Scientist: The target is a WYL domain-containing protein from Actinomycetes, possibly just one domain of it: MPYAHDVSVLLHTSLAQAQRRIPPTVGTLTEVATGVRLTARAEHLDGAAQMLAGLGWPFTVERPAELRAEVRALATRLLAHADAGE

The starting minibinder is: MEGYSKEQIKEIVLLGVEEMIKDEPRFKEEYEKLKKILLDISDIDDDALDEIIKILTEEDSKEFEAQFGGGFVPNYKGFKKYLEKIAEEKFKKQ

Backbone model:
Amino acid sequence: MPYAHDVSVLLHTSLAQAQRRIPPTVGTLTEVATGVRLTARAEHLDGAAQMLAGLGWPFTVERPAELRAEVRALATRLLAHADAGE
Amino acid sequence: MEGYSKEQIKEIVLLGVEEMIKDEPRFKEEYEKLKKILLDISDIDDDALDEIIKILTEEDSKEFEAQFGGGFVPNYKGFKKYLEKIAEEKFKKQ
């Protein structure tokens, strides 16, 4: 665990909107044809998944697969929480 | 950042912080504290630039982590590249 994961996520928003939430001290934003690519390093992928979910923009996890798995796990937990009052 | 004087390096970093304020005015108070730290630094050379980048990157990413989480490692190379772009715009035409 002494090392971090390389993260790449396509954010489906404008560069201006992404720059308002993600400073250059945290990640690098690159405008591409289909949105804005965020590249960063993260020590805790479950935390990264939670931050991404909180942005409010559609996103596509490019790498790593473990981040995609954490996003899936978060979604499953949130659905369970929403259904628990039934 | 080769080829820049001590005074130019300080100006480049101050411009970088000003650009961050333009991007997110809601954090202006935090960024103004970074500017005050920079204005108090009197000795800047090539080694000082890397140390300044380290300090600013860590302080700002720490604030981001406190507010939004994520577990992101400070983006030292990316912030340096951001400052290099600002230096080129200020002192050289593309």

Colleague: All structures and outcomes here are computed predictions, plausible but not confirmed by measurement.

Scientist: What does D23I+T57A+F68Y do to the binder?

Colleague: In helix 1, D23 grazes target Q19 and R20. In helix 3, T57 rests on target T25, and F68 brushes target R21 and M51. Predicted affinity falls sharply. I23 meets target P23 and Y68 leans on target R21, but A57 hardly reaches target T25, and binder N75 loses target V26. A looser hold on that target loop may outweigh the gains.

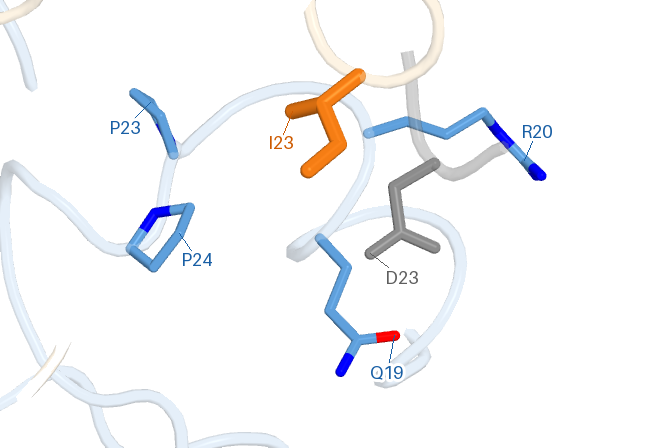
D23I near target Q19, R20, P23 and P24, with the old side chain gray, the new one orange and target residues blue. These views use one predicted model apiece and draw its polar contacts as dashes; the text counts only contacts that most of the models share.

Scientist: And R26N+F68N, again on the starting design?

Colleague: Binder loop residue R26 has no lasting contact, and F68 only skims target R21 and M51. The pair is predicted to be advantageous and becomes the reference, on which subsequent variants build. N68 touches the same residues just as lightly, while binder M20 gains target T25. A small polar side chain may suit this edge, though the contacts explain little.

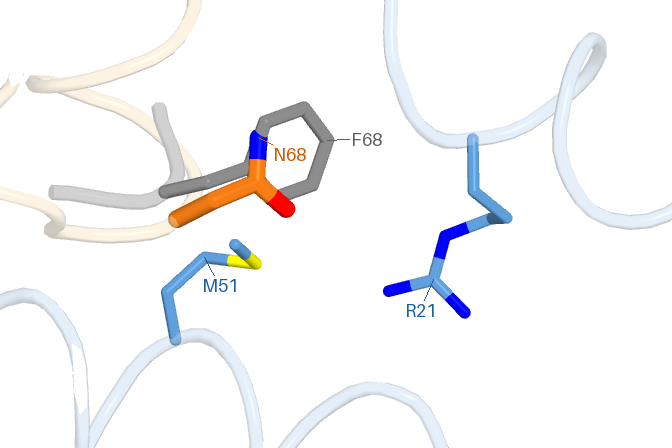
F68N beside target R21 and M51.

Scientist: What about S61Q+F64D, in helix 3?

Colleague: S61 lightly touches target T25 and V26, while F64 nestles against target P23, V26 and M51. The variant is predicted to be severely damaging, and no reliable binding arrangement emerges. Putting a charge against that nonpolar patch is probably costly, although Q61 may contribute.

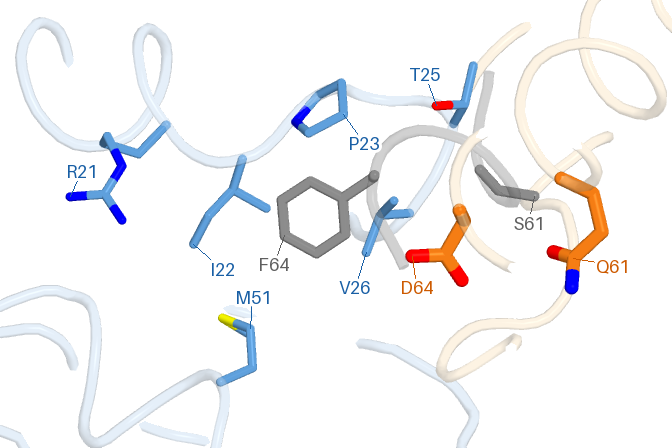
F64D and S61Q overlaid on the earlier pose, with target R21, I22, P23, T25, V26 and M51.

Scientist: How does I9R+D23N+E24S+D60S fare?

Colleague: In the reference, I9, D23 and E24 make no consistent contact, while D60 in helix 3 touches and hydrogen-bonds to target T25. Predicted affinity rises, making this the new reference. N23 rests against target Q19, S24 hydrogen-bonds to that residue's backbone, and binder P25 gains target R20. S60 preserves the aspartate's interactions, R9 stays uninvolved, and binder M20 loses target T25. Closer engagement of the target helix may explain the gain, but no substitution is isolated.

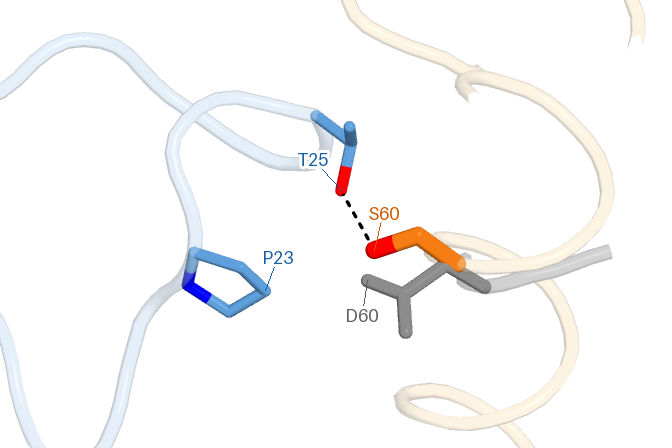
D60S with target P23 and T25.

Scientist: What happens with P25S+F72L+K81E?

Colleague: P25 lies against target R20. F72, in the loop after helix 3, covers target V26, A40, A42, A48 and M51, while K81 in helix 4 has no regular partner. The combination is predicted to stabilize the complex and is carried forward as the reference. S25 hydrogen-bonds to the backbone of target R20, although binder S24 loses its bond to target Q19. L72 retains target V26, A42 and M51, and E81 remains uninvolved. Binder F64 adds target I22, and binder N68 hydrogen-bonds to target R21. Unlike proline, serine offers a backbone NH and a hydroxyl, which plausibly help anchor its loop.

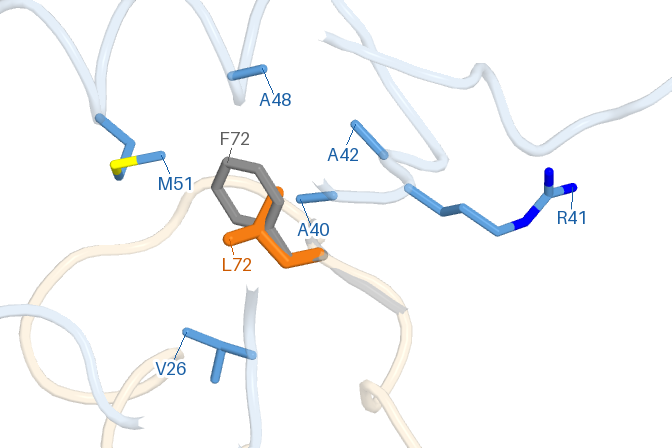
F72L among target V26, A40, R41, A42, A48 and M51.

Scientist: And F64R+G71A?

Colleague: F64 now contacts target I22, P23, V26 and M51, and loop residue G71 shares a backbone hydrogen bond with target E43. This is predicted to diminish binding greatly. A71 keeps its bond and adds target G47, but R64 holds only target V26, and binder N68 loses its hydrogen bond. Charged arginine seems a poor replacement for a ring on this hydrophobic surface.

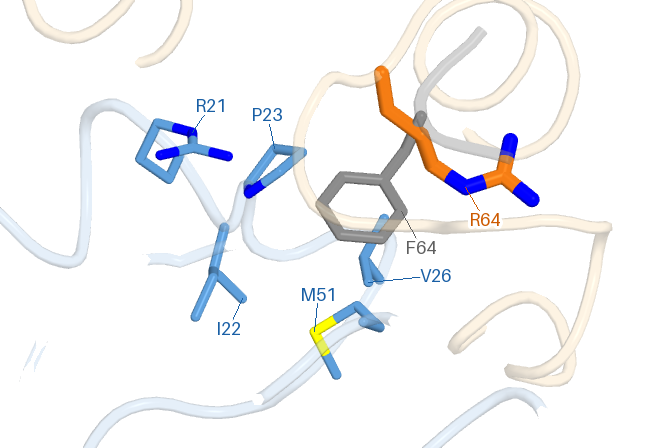
F64R with target R21, I22, P23, V26 and M51.

Scientist: What does N23T+T57S do?

Colleague: N23 sits against target Q19, and T57 against target T25. The variant underperforms in silico. S57 keeps its partner, but T23 switches to target P23, binder M20 moves from target P24 to T25, and binder S25 loses its hydrogen bonds to target R20. Helix 1 appears to shift, perhaps at the expense of the following loop.

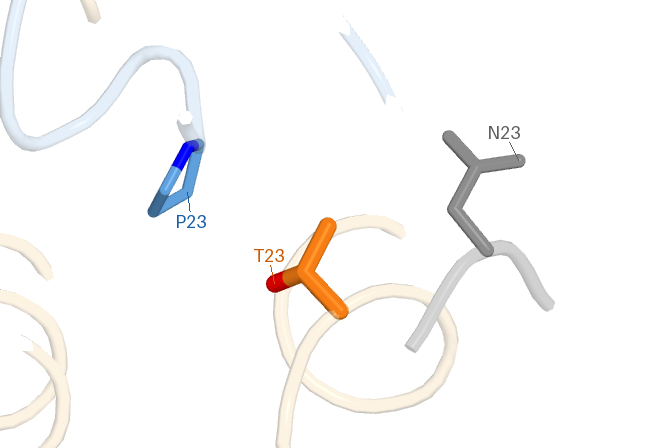
N23T near target P23, with the old binder overlaid on the new pose.

Scientist: How about S61N+F64H?

Colleague: S61 skims target T25 and V26, and F64 covers the nonpolar patch. Predicted affinity falls. N61 remains marginal, while H64 keeps target V26 and M51 but loses I22 and P23. Binder N68 also loses its hydrogen bond. Histidine's smaller, more polar ring probably does only part of phenylalanine's job, consistent with a milder setback than in the aspartate and arginine variants.

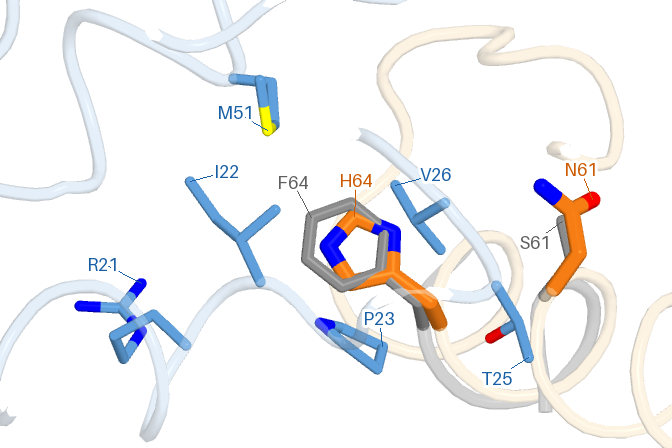
F64H and S61N with target R21, I22, P23, T25, V26 and M51.

Scientist: And Y31K+T57V+Y82L?

Colleague: Y31 in helix 2 grazes target P23, T57 meets target T25, and Y82 in helix 4 lies against target P24. Together the substitutions are predicted to destabilize the complex strongly. V57 and L82 keep those partners, while K31 has none. Binder N23 loses target Q19, and binder S25 its hydrogen bonds. The tyrosines may help position the binder around the target prolines, but the contacts single out no cause.

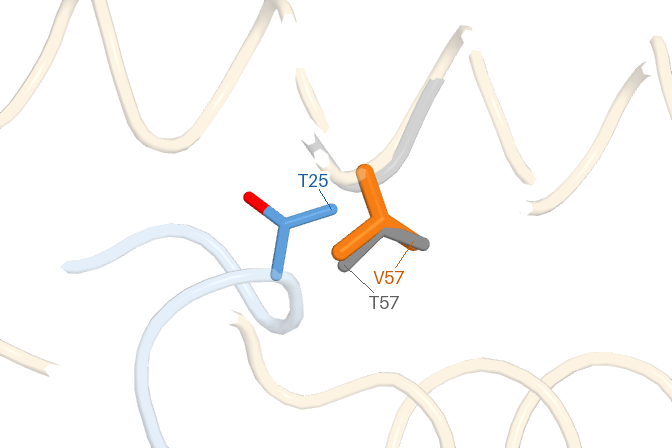
T57V beside target T25.

Scientist: What comes of S24G+N68Y+V73I?

Colleague: S24 brushes target R20, and N68 hydrogen-bonds to target R21. Loop residue V73 lies along target R41, bonding backbone to backbone. The set is predicted to be damaging. G24 stays peripheral, Y68 trades the hydrogen bond for contact with target R21, G54 and L55, and I73 adds target E43. However, binder S25 lets go of target R20. Glycine may loosen that loop, and the extra packing apparently fails to compensate.

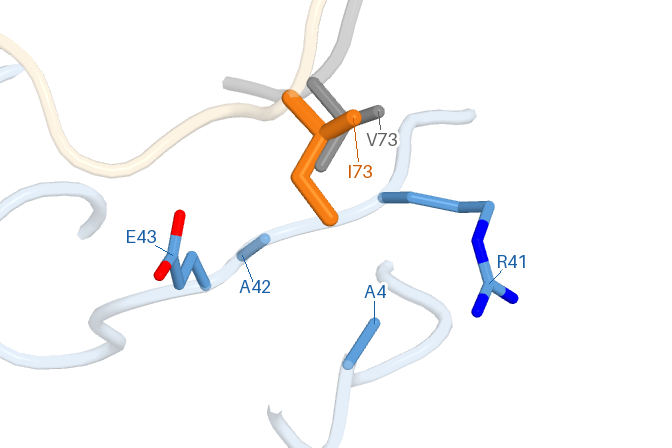
V73I with target A4, R41, A42 and E43.

Scientist: What about M20W+S24T?

Colleague: M20 in helix 1 rests on target P24, and S24 only just reaches target R20. Predicted affinity falls steeply. Neither new residue keeps a steady contact, binder N23 leaves target Q19, and binder S25 loses its hydrogen bonds. Tryptophan may be too bulky here, or branched threonine may reshape the loop.

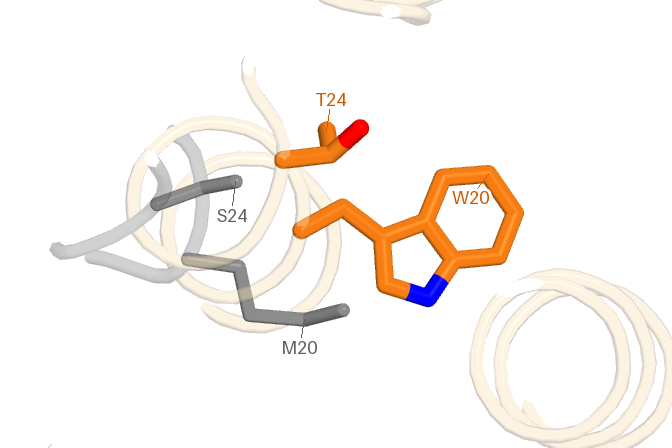
M20W and S24T, with the old binder overlaid on the new pose.

Scientist: How does N23D+V73Y compare?

Colleague: N23 contacts target Q19, and V73 pairs with the target strand at R41. This variant underperforms badly in silico. Both positions disengage, and binder S25 loses target R20. A backbone bond still depends on the side chain fitting, so the large tyrosine may prevent strand pairing, though D23 could share the responsibility.

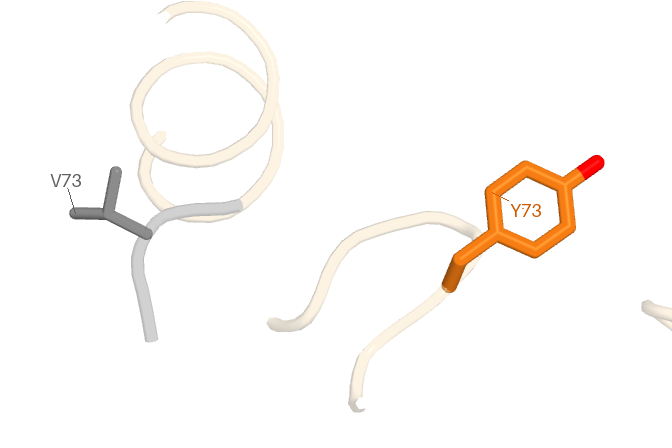
V73Y, with the old binder superimposed on the new pose.

Scientist: And G69I+L72E+N75H, all in one loop?

Colleague: G69 grazes target M51, and L72 sits on target V26, A42 and M51. N75 lies across target T25, V26 and G27, hydrogen-bonding to target T28 and the backbone of P24 and T25. These substitutions are predicted to diminish binding drastically, leaving no trustworthy placement. Each could contribute: isoleucine restricts the backbone, glutamate brings charge to a nonpolar site, and histidine is unlikely to reproduce asparagine's bonding geometry.

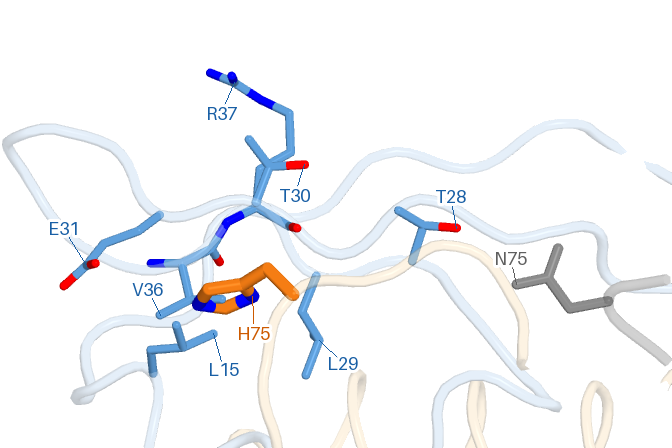
N75H overlaid on the earlier pose, with target residues including T28, L29 and T30.

Scientist: What does N23A+S24T+F64D give?

Colleague: N23 meets target Q19, S24 skims target R20, and F64 spans target I22, P23, V26 and M51. The prediction is a heavily destabilized complex, too uncertain for contacts to be assigned. Both variants carrying F64D end this way, which points toward the aspartate, although it never appears alone.

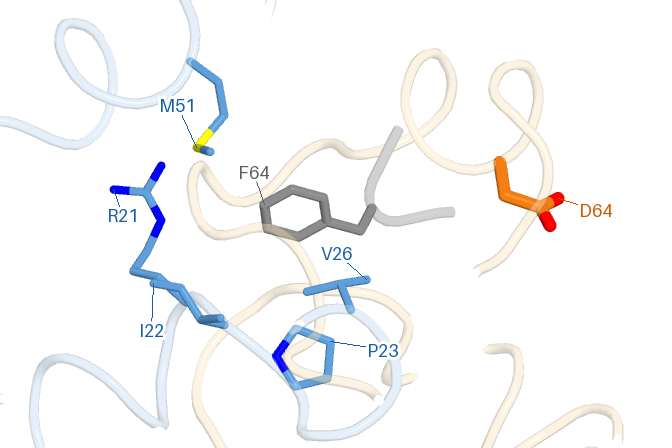
F64D overlaid on the earlier pose, with target R21, I22, P23, V26 and M51.

Scientist: And M20Y+S25G+F64R+N68Q?

Colleague: M20 touches target P24, S25 bonds to target R20, F64 occupies the nonpolar patch, and N68 bonds to target R21. The combination is predicted to be highly damaging, and the binder finds no convincing position. It probably disturbs hydrophobic packing and the neighboring polar anchors at once.

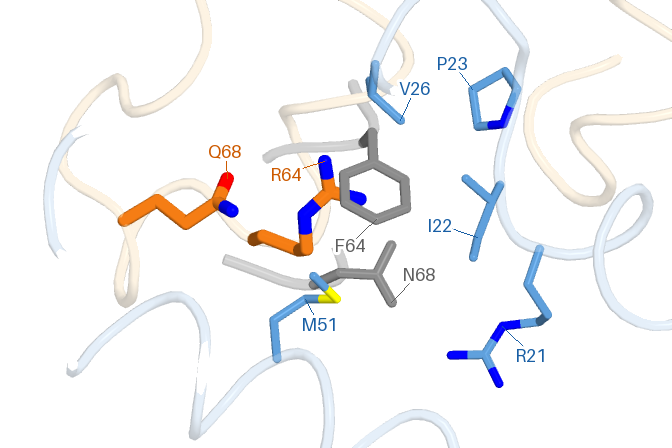
F64R and N68Q superimposed on the earlier pose, with target R21, I22, P23, V26 and M51.

Scientist: How about S61P+N68W+V73I?

Colleague: S61 brushes target T25 and V26, N68 bonds to target R21, and V73 pairs with target R41. Predicted affinity falls a long way. P61 presses on target T25, W68 contacts target R21 and G54 without the hydrogen bond, and I73 adds target A4, A42 and E43. Binder S25 no longer packs against target R20. Proline may distort helix 3, a cost that extra contacts would not reveal.

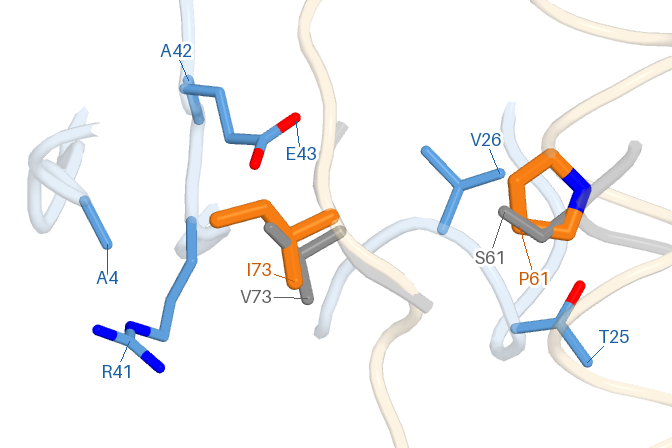
V73I and S61P with target A4, T25, V26, R41, A42 and E43.

Scientist: What happens with V73N+F79Y+Y82I?

Colleague: V73 runs beside target R41. In helix 4, F79 contacts target P24 and T25, and Y82 shares that proline. The variant is predicted to destabilize the complex severely, with no dependable arrangement to inspect. Altered aromatic packing around the proline could be responsible, as could asparagine's weaker preference for a strand shape.

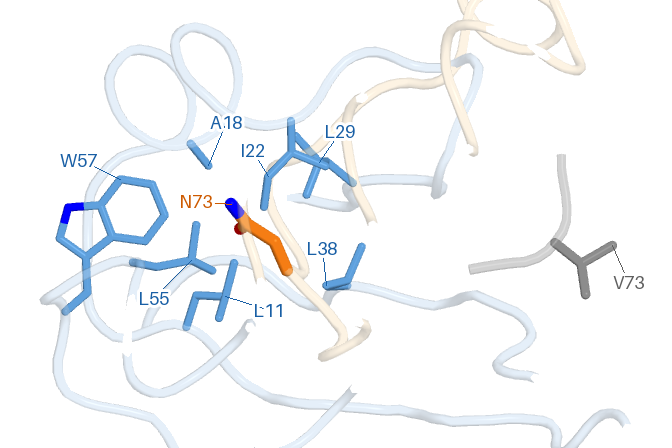
V73N overlaid on the earlier pose, with target residues including I22, L29 and L38.

Scientist: Which design is best overall?

Colleague: The one combining R26N+F68N, I9R+D23N+E24S+D60S and P25S+F72L+K81E. It far outperforms the start in silico and has a confidently predicted interface: MEGYSKEQRKEIVLLGVEEMIKNSSNFKEEYEKLKKILLDISDIDDDALDEIIKILTEESSKEFEAQNGGGLVPNYKGFKEYLEKIAEEKFKKQ

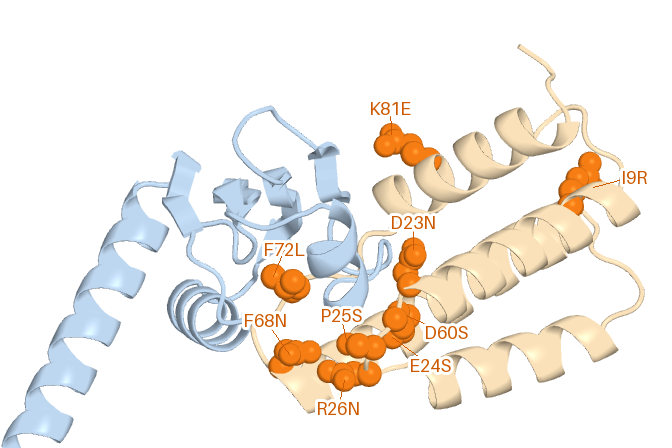
The final complex, with the target pale blue, the binder pale orange and side chains that differ from the start as orange spheres.

Scientist: So what does this target want from a binder?

Colleague: Substitutions always come in groups here, so individual preferences are inferences. The predictions favor hydrophobic cover for target V26 and M51, supplied by binder F64 and L72. Around target P24 and T25, they favor binder M20, aromatic F79 and Y82, and the small hydroxyl-bearing T57 and S60.

They also favor a frame of hydrogen bonds. The backbones of binder G70, G71 and compact V73 pair with target A48, E43 and R41, while binder N75 secures the target stretch from P24 to T28. Small polar N23, S25 and N68 on the binder engage target Q19, R20 and R21, respectively.

The predictions argue against charge at binder positions 64 and 72, large rings at 20, 68 and 73, and proline within helix 3. Added packing does not appear to pay when it costs binder S25 its hold on target R20.